# Designing a minibinder against SpoVG

The target is the bacterial putative septation protein SpoVG.

Target sequence: MRITDVRLRTVKNENELKLKAYADVTFEECFVIHGLKVIDGQKGMFVAMPSRKMPDGEYKDIAHPITPELRKDITDSVIAKYKEVMSQEITPIEVVEEEIVEE

Starting binder sequence: DDYENALAIYLGPDDDEPSVLLAVSKDGSKWFVVYEKDGKEHEKDADTAKEAFKLLKEILEELAKENS

In silico complex, binder last:
């Protein structure tokens, strides 16, 4: 299962200290999961799957990877895209990494 | 068990199991979409990713209509 696109929308709301961006992930050029979140937590940055808040106050994913390999692929792809976008804000645009990833 | 990658989707707020599972075989040649409807497990197979994700979307839309 290949990730073929990642789109980010950075969060500009100053009241959101942990949530850094929303992400949409496209699989196999044909399926998009919307509403992933880039979160900068105390233990480091991670990607939260789209979720809903339950009546008991817990959050439950609407969709998530089952296999560790897919979870890692999603996490790595989204965080890499986030770092790319943020490096353009912190570092001049000449520090641009093209995605040159063999299949 | 034989999956290289698998994705779970939950439609219900209190489900302990996924409503739909999409998976691909370890060699990437076979795709599976597994879902539960009315307490029965169903499976559809596909030979390509695009077909598999099309099935996934159709199944999710069907299940969402029944839950609305």

All structures and binding outcomes here are computed predictions, untested by experiment.

Step 1. With N5M, G12D, E41P and K57A, the binder is predicted to bind more tightly than the starting design. On its first strand, N5 hydrogen-bonds to the backbone of target M1. Methionine gives up that bond but keeps contact with target M1 and L70, hydrophobic neighbours that plausibly suit it, and also reaches E69. In the binder's helix, A57 only grazes target F31, where lysine rested, while D12 and P41 make no lasting contact. No single mutation can take the credit, and all four carry forward.

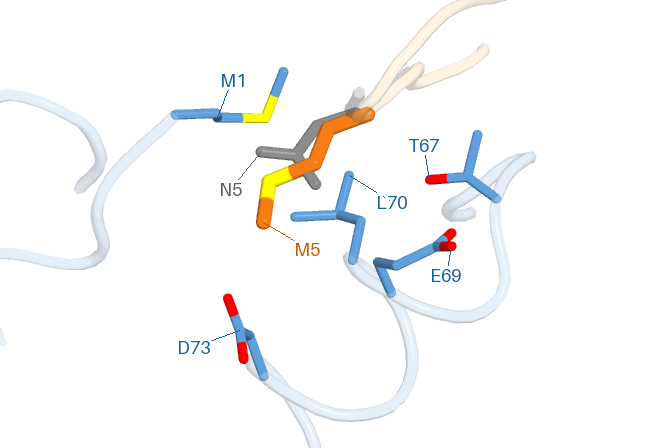
N5M beside target M1, T67, E69, L70 and D73, with the old side chain gray, the new one orange and target residues blue. The close-ups each come from a single predicted structure, whose polar contacts are dashed; some don't hold up in repeat predictions, and the text doesn't count them.

Step 2. The L7I, A8Q variant is modelled as a far worse binder than the best design so far. Binder L7 normally nestles against target I33, H64 and L70, while A8 pairs its backbone with target H64 and lies against I66. The variant cannot be placed reliably, so poor fit of the reshaped side chains is only a guess. Both are dropped.

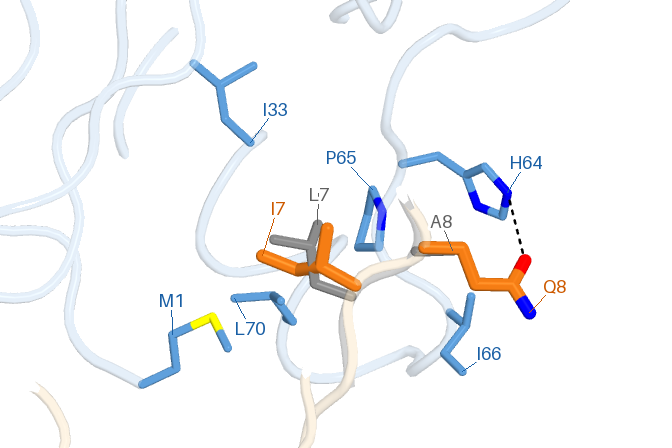
L7I and A8Q with target M1, I33, H64, P65, I66 and L70.

Step 3. With P13W, L22W, A49Y and K50F, the predicted hold loosens sharply. Beforehand, the binder's loop residue P13 meets target R52, M54, K60 and I62, L22 meets target M1, A49 meets target E28, and K50 forms a salt bridge with target E29. No dependable complex emerges, perhaps because the large aromatics crowd these sites. None is kept.

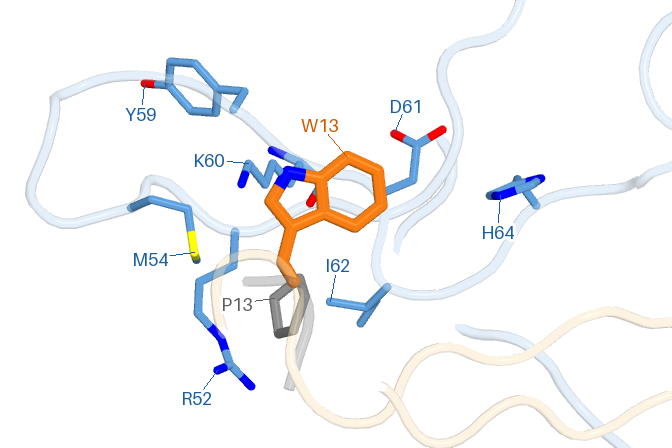
P13W, laid onto the earlier design's pose, with target R52, M54, Y59, K60, D61, I62 and H64.

Step 4. According to the prediction, the E4A, A8W, D14V, L60F variant binds far worse than the best design so far. Its position on the target is uncertain, but valine cannot preserve D14's salt bridge to target K60, and tryptophan may not fit where A8 sits against target I66. The set is discarded.

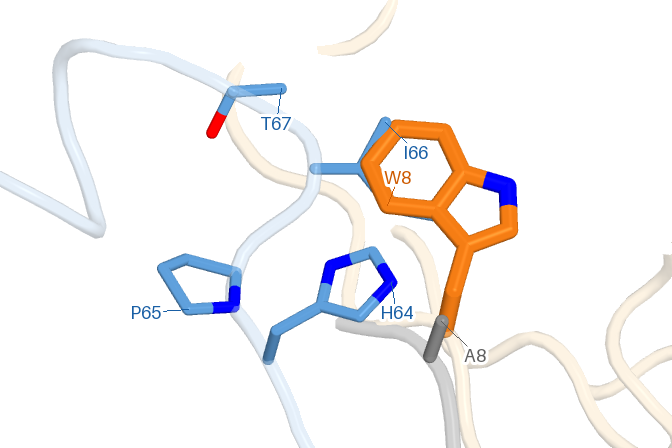
A8W, laid onto the earlier design's pose, with target H64, P65, I66 and T67.

Step 5. For D14E and D15E, the computed verdict is little change. Both loop residues grow longer and stay negative. Binder E14 still touches target M54 but loses the salt bridge to K60, suggesting that this bridge is dispensable. Position 15 has no stable partner either way, and the aspartates stay.

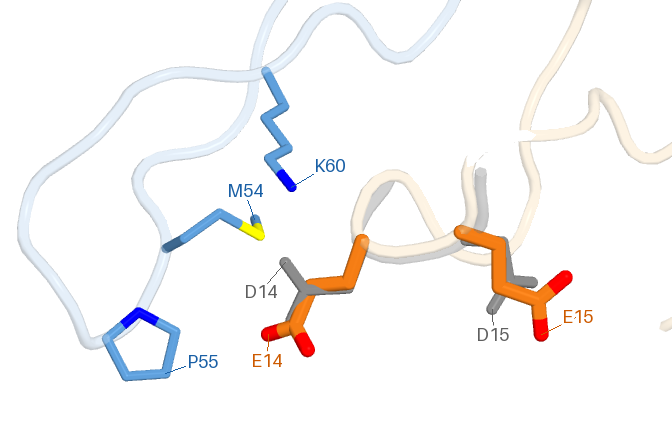
D14E and D15E with target M54, P55 and K60.

Step 6. Given A6G and I9T, the binder is expected to bind much like the best design so far. Glycine loses alanine's packing against target I66 and its bond to T67, but keeps the backbone hydrogen bond with I66, which needs no side chain. Binder T9 leaves target F31 and skims I62 and A63. A new hydrogen bond from binder Y10 to target H64 may offset the losses. Neither mutation is adopted.

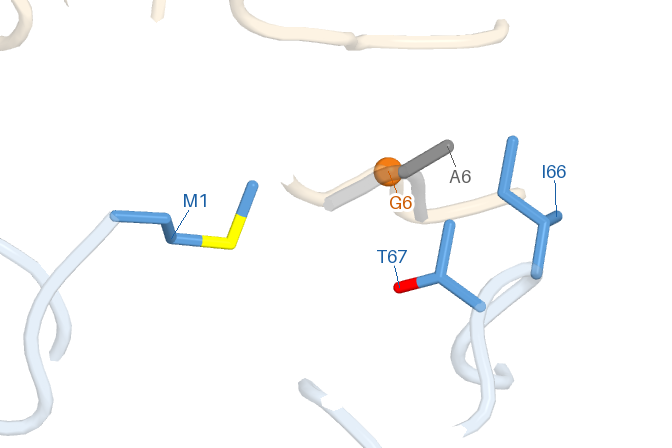
A6G with target M1, I66 and T67.

Step 7. The I9F, P13L variant is modelled as about as good a binder as the best design so far. Binder F9 keeps target F31 and adds A63, while L13 retains proline's neighbours and gains a backbone hydrogen bond to target K60. Meanwhile, binder L7 trades target I33 and H64 for M1 and P65, so gains and losses may cancel. The design stays as it is.

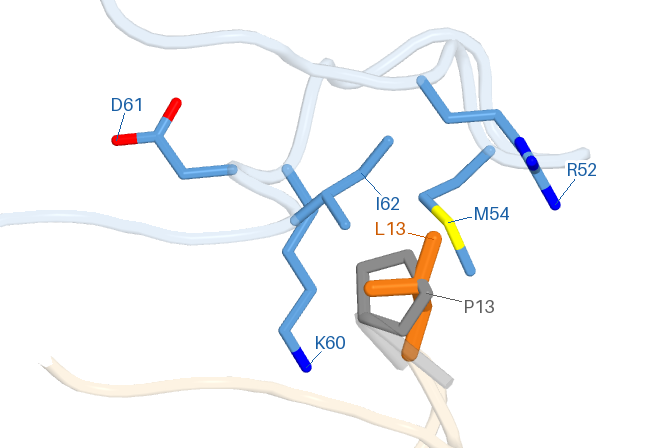
P13L with target R52, M54, K60, D61 and I62.

Step 8. With E4K and V20A, the predicted hold tightens. On the first strand, E4 puts a negative charge near target E69. Lysine only brushes target T67 and E69, so relief of repulsion is a likelier explanation than a strong new contact. A20, on the second strand, stays off the target but could help indirectly. Both carry forward.

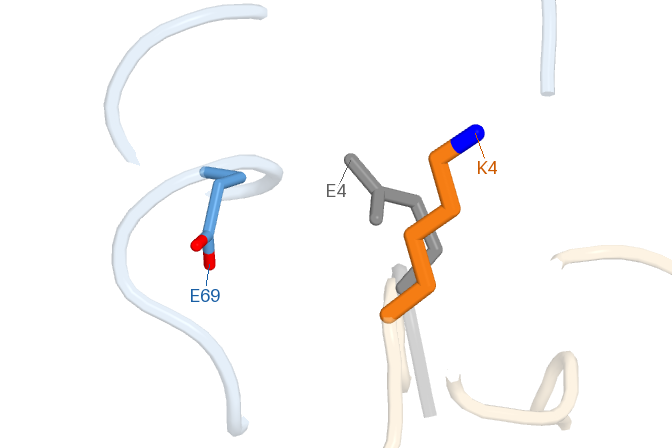
E4K with target E69.

Step 9. According to the prediction, the D1S, E36I, E66A variant binds better than the best design so far. Binder S1 comes just within reach of target T67, while positions 36 and 66 stay clear, so contacts explain little. Shedding negative charge may help against a target that is acidic overall. All three are kept.

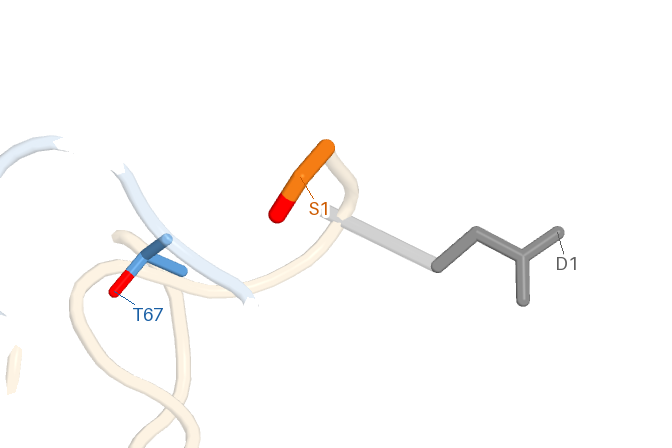
D1S with target T67, the old binder laid onto the new pose.

Step 10. For A6K, A8Y and D14S, the computed verdict is much weaker binding. Binder positions 6 and 8 keep their backbone bonds to target I66 and H64, but S14 lets go of target M54 and K60. Binder L7 also loses target H64, and Y10 its packing against target I62. This echoes the earlier enlargements of A8 and hints that bulk there disturbs the strand, though other mutations came along each time. The set is dropped.

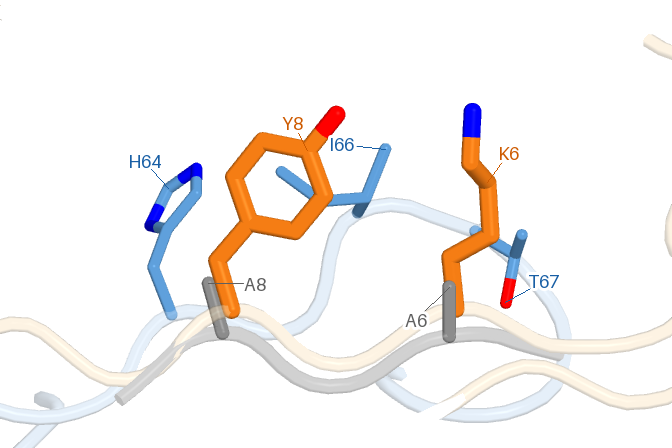
A6K and A8Y with target H64, I66 and T67.

Step 11. Carrying D47N and A57G, the binder is expected to bind about as tightly as before. Loop position 47 has no target partner in either form. Glycine reduces position 57's contact with target F31 to a graze, suggesting that alanine's methyl group adds little. Neither is retained.

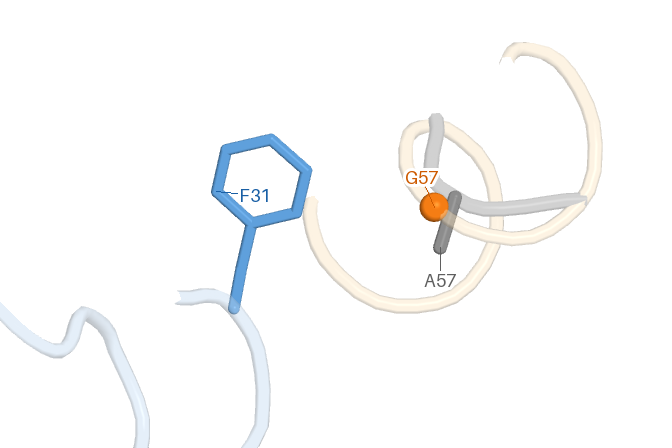
A57G with target F31.

Step 12. The V24Q, K30R, S68Q variant is modelled as a better binder than the best design so far. These positions, in the second strand, a loop and the chain's end, make no sustained target contact before or after. Binder M5 loses its contact with target E69, but the interface offers no clear explanation for the gain. All three carry forward.

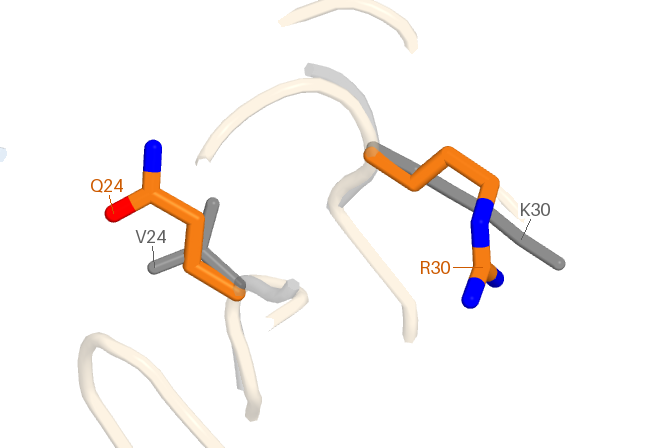
V24Q and K30R, with no target residue close enough to draw.

Step 13. With K4R, M5S and L60A, the predicted hold loosens. Arginine skims the same target residues as lysine. Serine, however, hardly reaches target M1 and L70, and A60 in the helix loses leucine's contact with target F31. Lost hydrophobic packing at either site could be responsible, and the mutations are rejected.

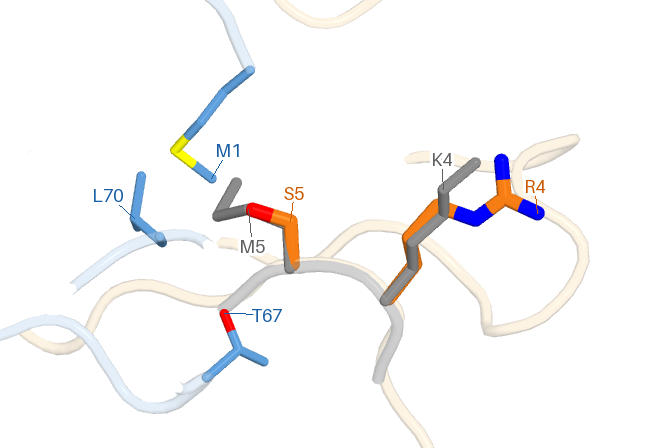
M5S and K4R with target M1, T67 and L70.

Step 14. According to the prediction, the M5N, R30K, E61D variant binds about the same as the best design so far. Binder positions 30 and 61 remain off the interface. N5, much like serine, makes only glancing contact with target M1, T67 and L70. Methionine therefore looks optional, which shifts suspicion in the previous step toward L60A. Nothing is carried forward.

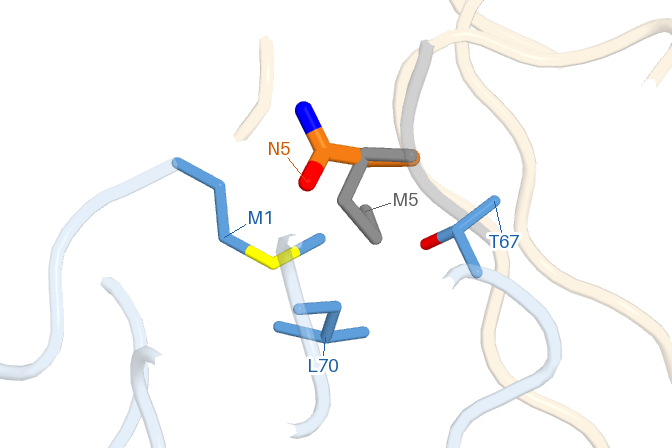
M5N with target M1, T67 and L70.

Step 15. For M5L, Y10I and W31I, the computed verdict is a large loss of binding. Binder L5 still meets target M1 and L70, and I10 keeps its backbone bond and packing with target I62. On the third strand, however, I31 loses tryptophan's contact with target M1. The binder's loop also rearranges: P13 leaves target K60 and I62, and D16 takes over D14's salt bridge. Either missing aromatic could matter, and the set is discarded.

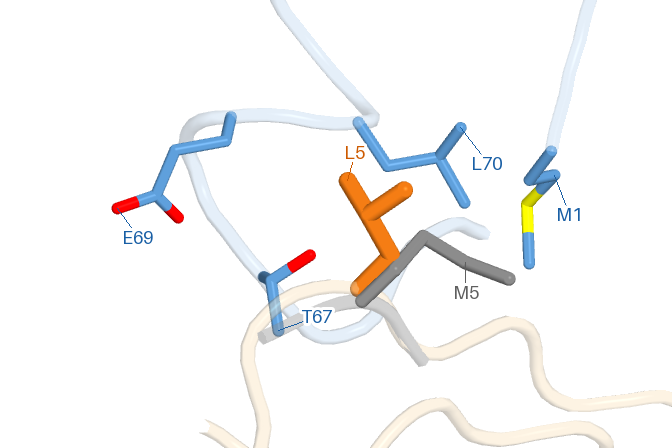
M5L with target M1, T67, E69 and L70.

Step 16. With M5F, A6W and K54F, the binder is expected to bind much like the best design so far. The strand neighbours appear to swap jobs: F5 moves to target I66, while W6 covers target M1, T67, E69 and L70 and keeps its backbone bond to I66. Binder F54 touches target C30 as lysine did. Similar hydrophobic coverage may explain the tie, and the design is left unchanged.

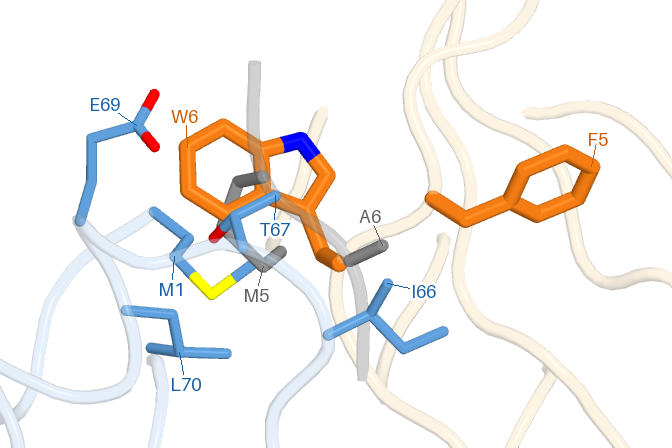
A6W and M5F with target M1, I66, T67, E69 and L70.

Step 17. The Y10V, P13D, L56R variant is modelled as a far worse binder than the best design so far. It removes the binder's aromatic beside target I62, and puts charges where P13 meets target M54 and I62 and where L56 meets target F31. Burying charge against hydrophobic side chains is usually costly, but without a trustworthy bound structure this remains an inference. None is kept.

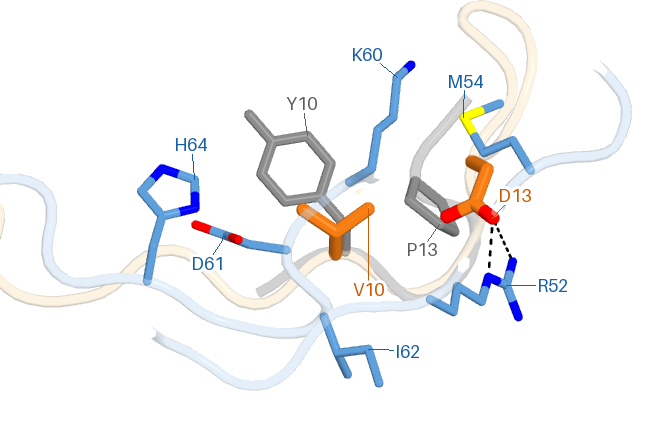
P13D and Y10V with target R52, M54, K60, D61, I62 and H64.

Step 18. With A6T, L7I and A49L, the predicted hold loosens greatly. Binder L49 keeps alanine's partners, but the first strand changes considerably. T6 retains only its backbone bond to target I66, I7 loses target I33 and H64 while gaining M1, and M5 leaves target M1 and L70 for I66. Both variants containing L7I fare badly, suggesting that a side chain branched next to the backbone fits poorly here, though neither isolates it. The set is dropped.

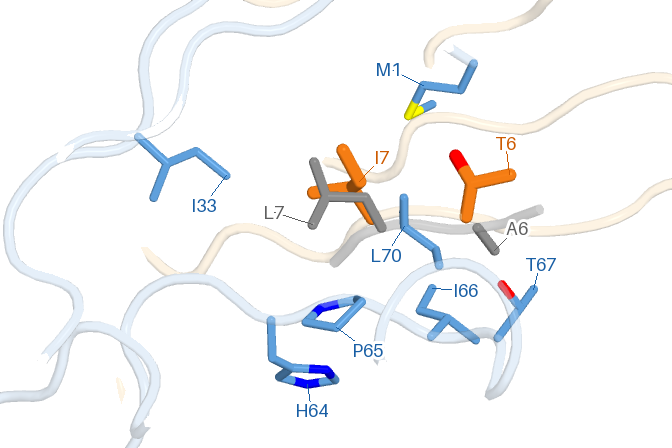
L7I and A6T with target M1, I33, H64, P65, I66, T67 and L70.

The best design overall comes from step 12 and combines the mutations of steps 1, 8, 9 and 12. It is predicted to bind far better than the starting design, with a confidently modelled interface.

Final binder sequence: SDYKMALAIYLDPDDDEPSALLAQSKDGSRWFVVYIKDGKPHEKDADTAKEAFKLLAEILEELAKANQ

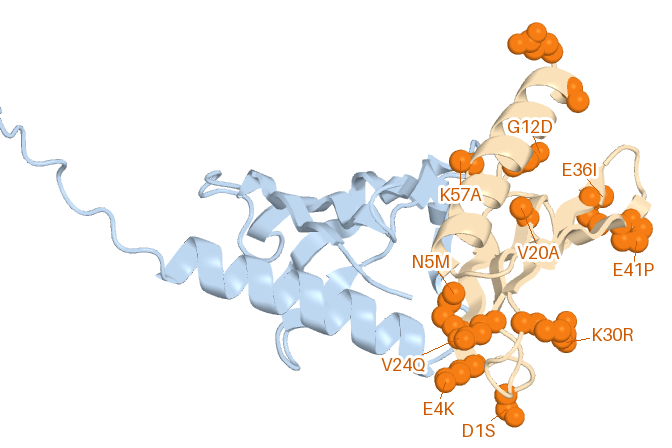
The final complex, with the target pale blue, the binder pale orange and side chains that differ from the start as orange spheres.

What does SpoVG want from a binder? The predictions favor a strand and adjoining loop whose backbone, at binder positions 6, 8 and 10, pairs with target I66, H64 and I62. Along it, they favor leucine at 7 to reach target I33, H64 and L70, a small alanine at 8, and tyrosine at 10. Binder positions 5, 6 and 9 are more forgiving. At 13, a nonpolar proline or leucine suits the patch formed by target R52, M54, K60 and I62.

Beside that strand, the predictions favor hydrophobic cover for target M1 and F31, supplied by the binder's aromatic W31 and F53 and its leucines L56 and L60. They also lean toward a less acidic binder, particularly at position 4 near target E69. They disfavor variants that enlarge A8, put isoleucine at 7, strip away the aromatics or L60, crowd the interface with several large rings, or bring charge into positions 13 and 56. Since every step combines mutations, each of these preferences is an inference about the position.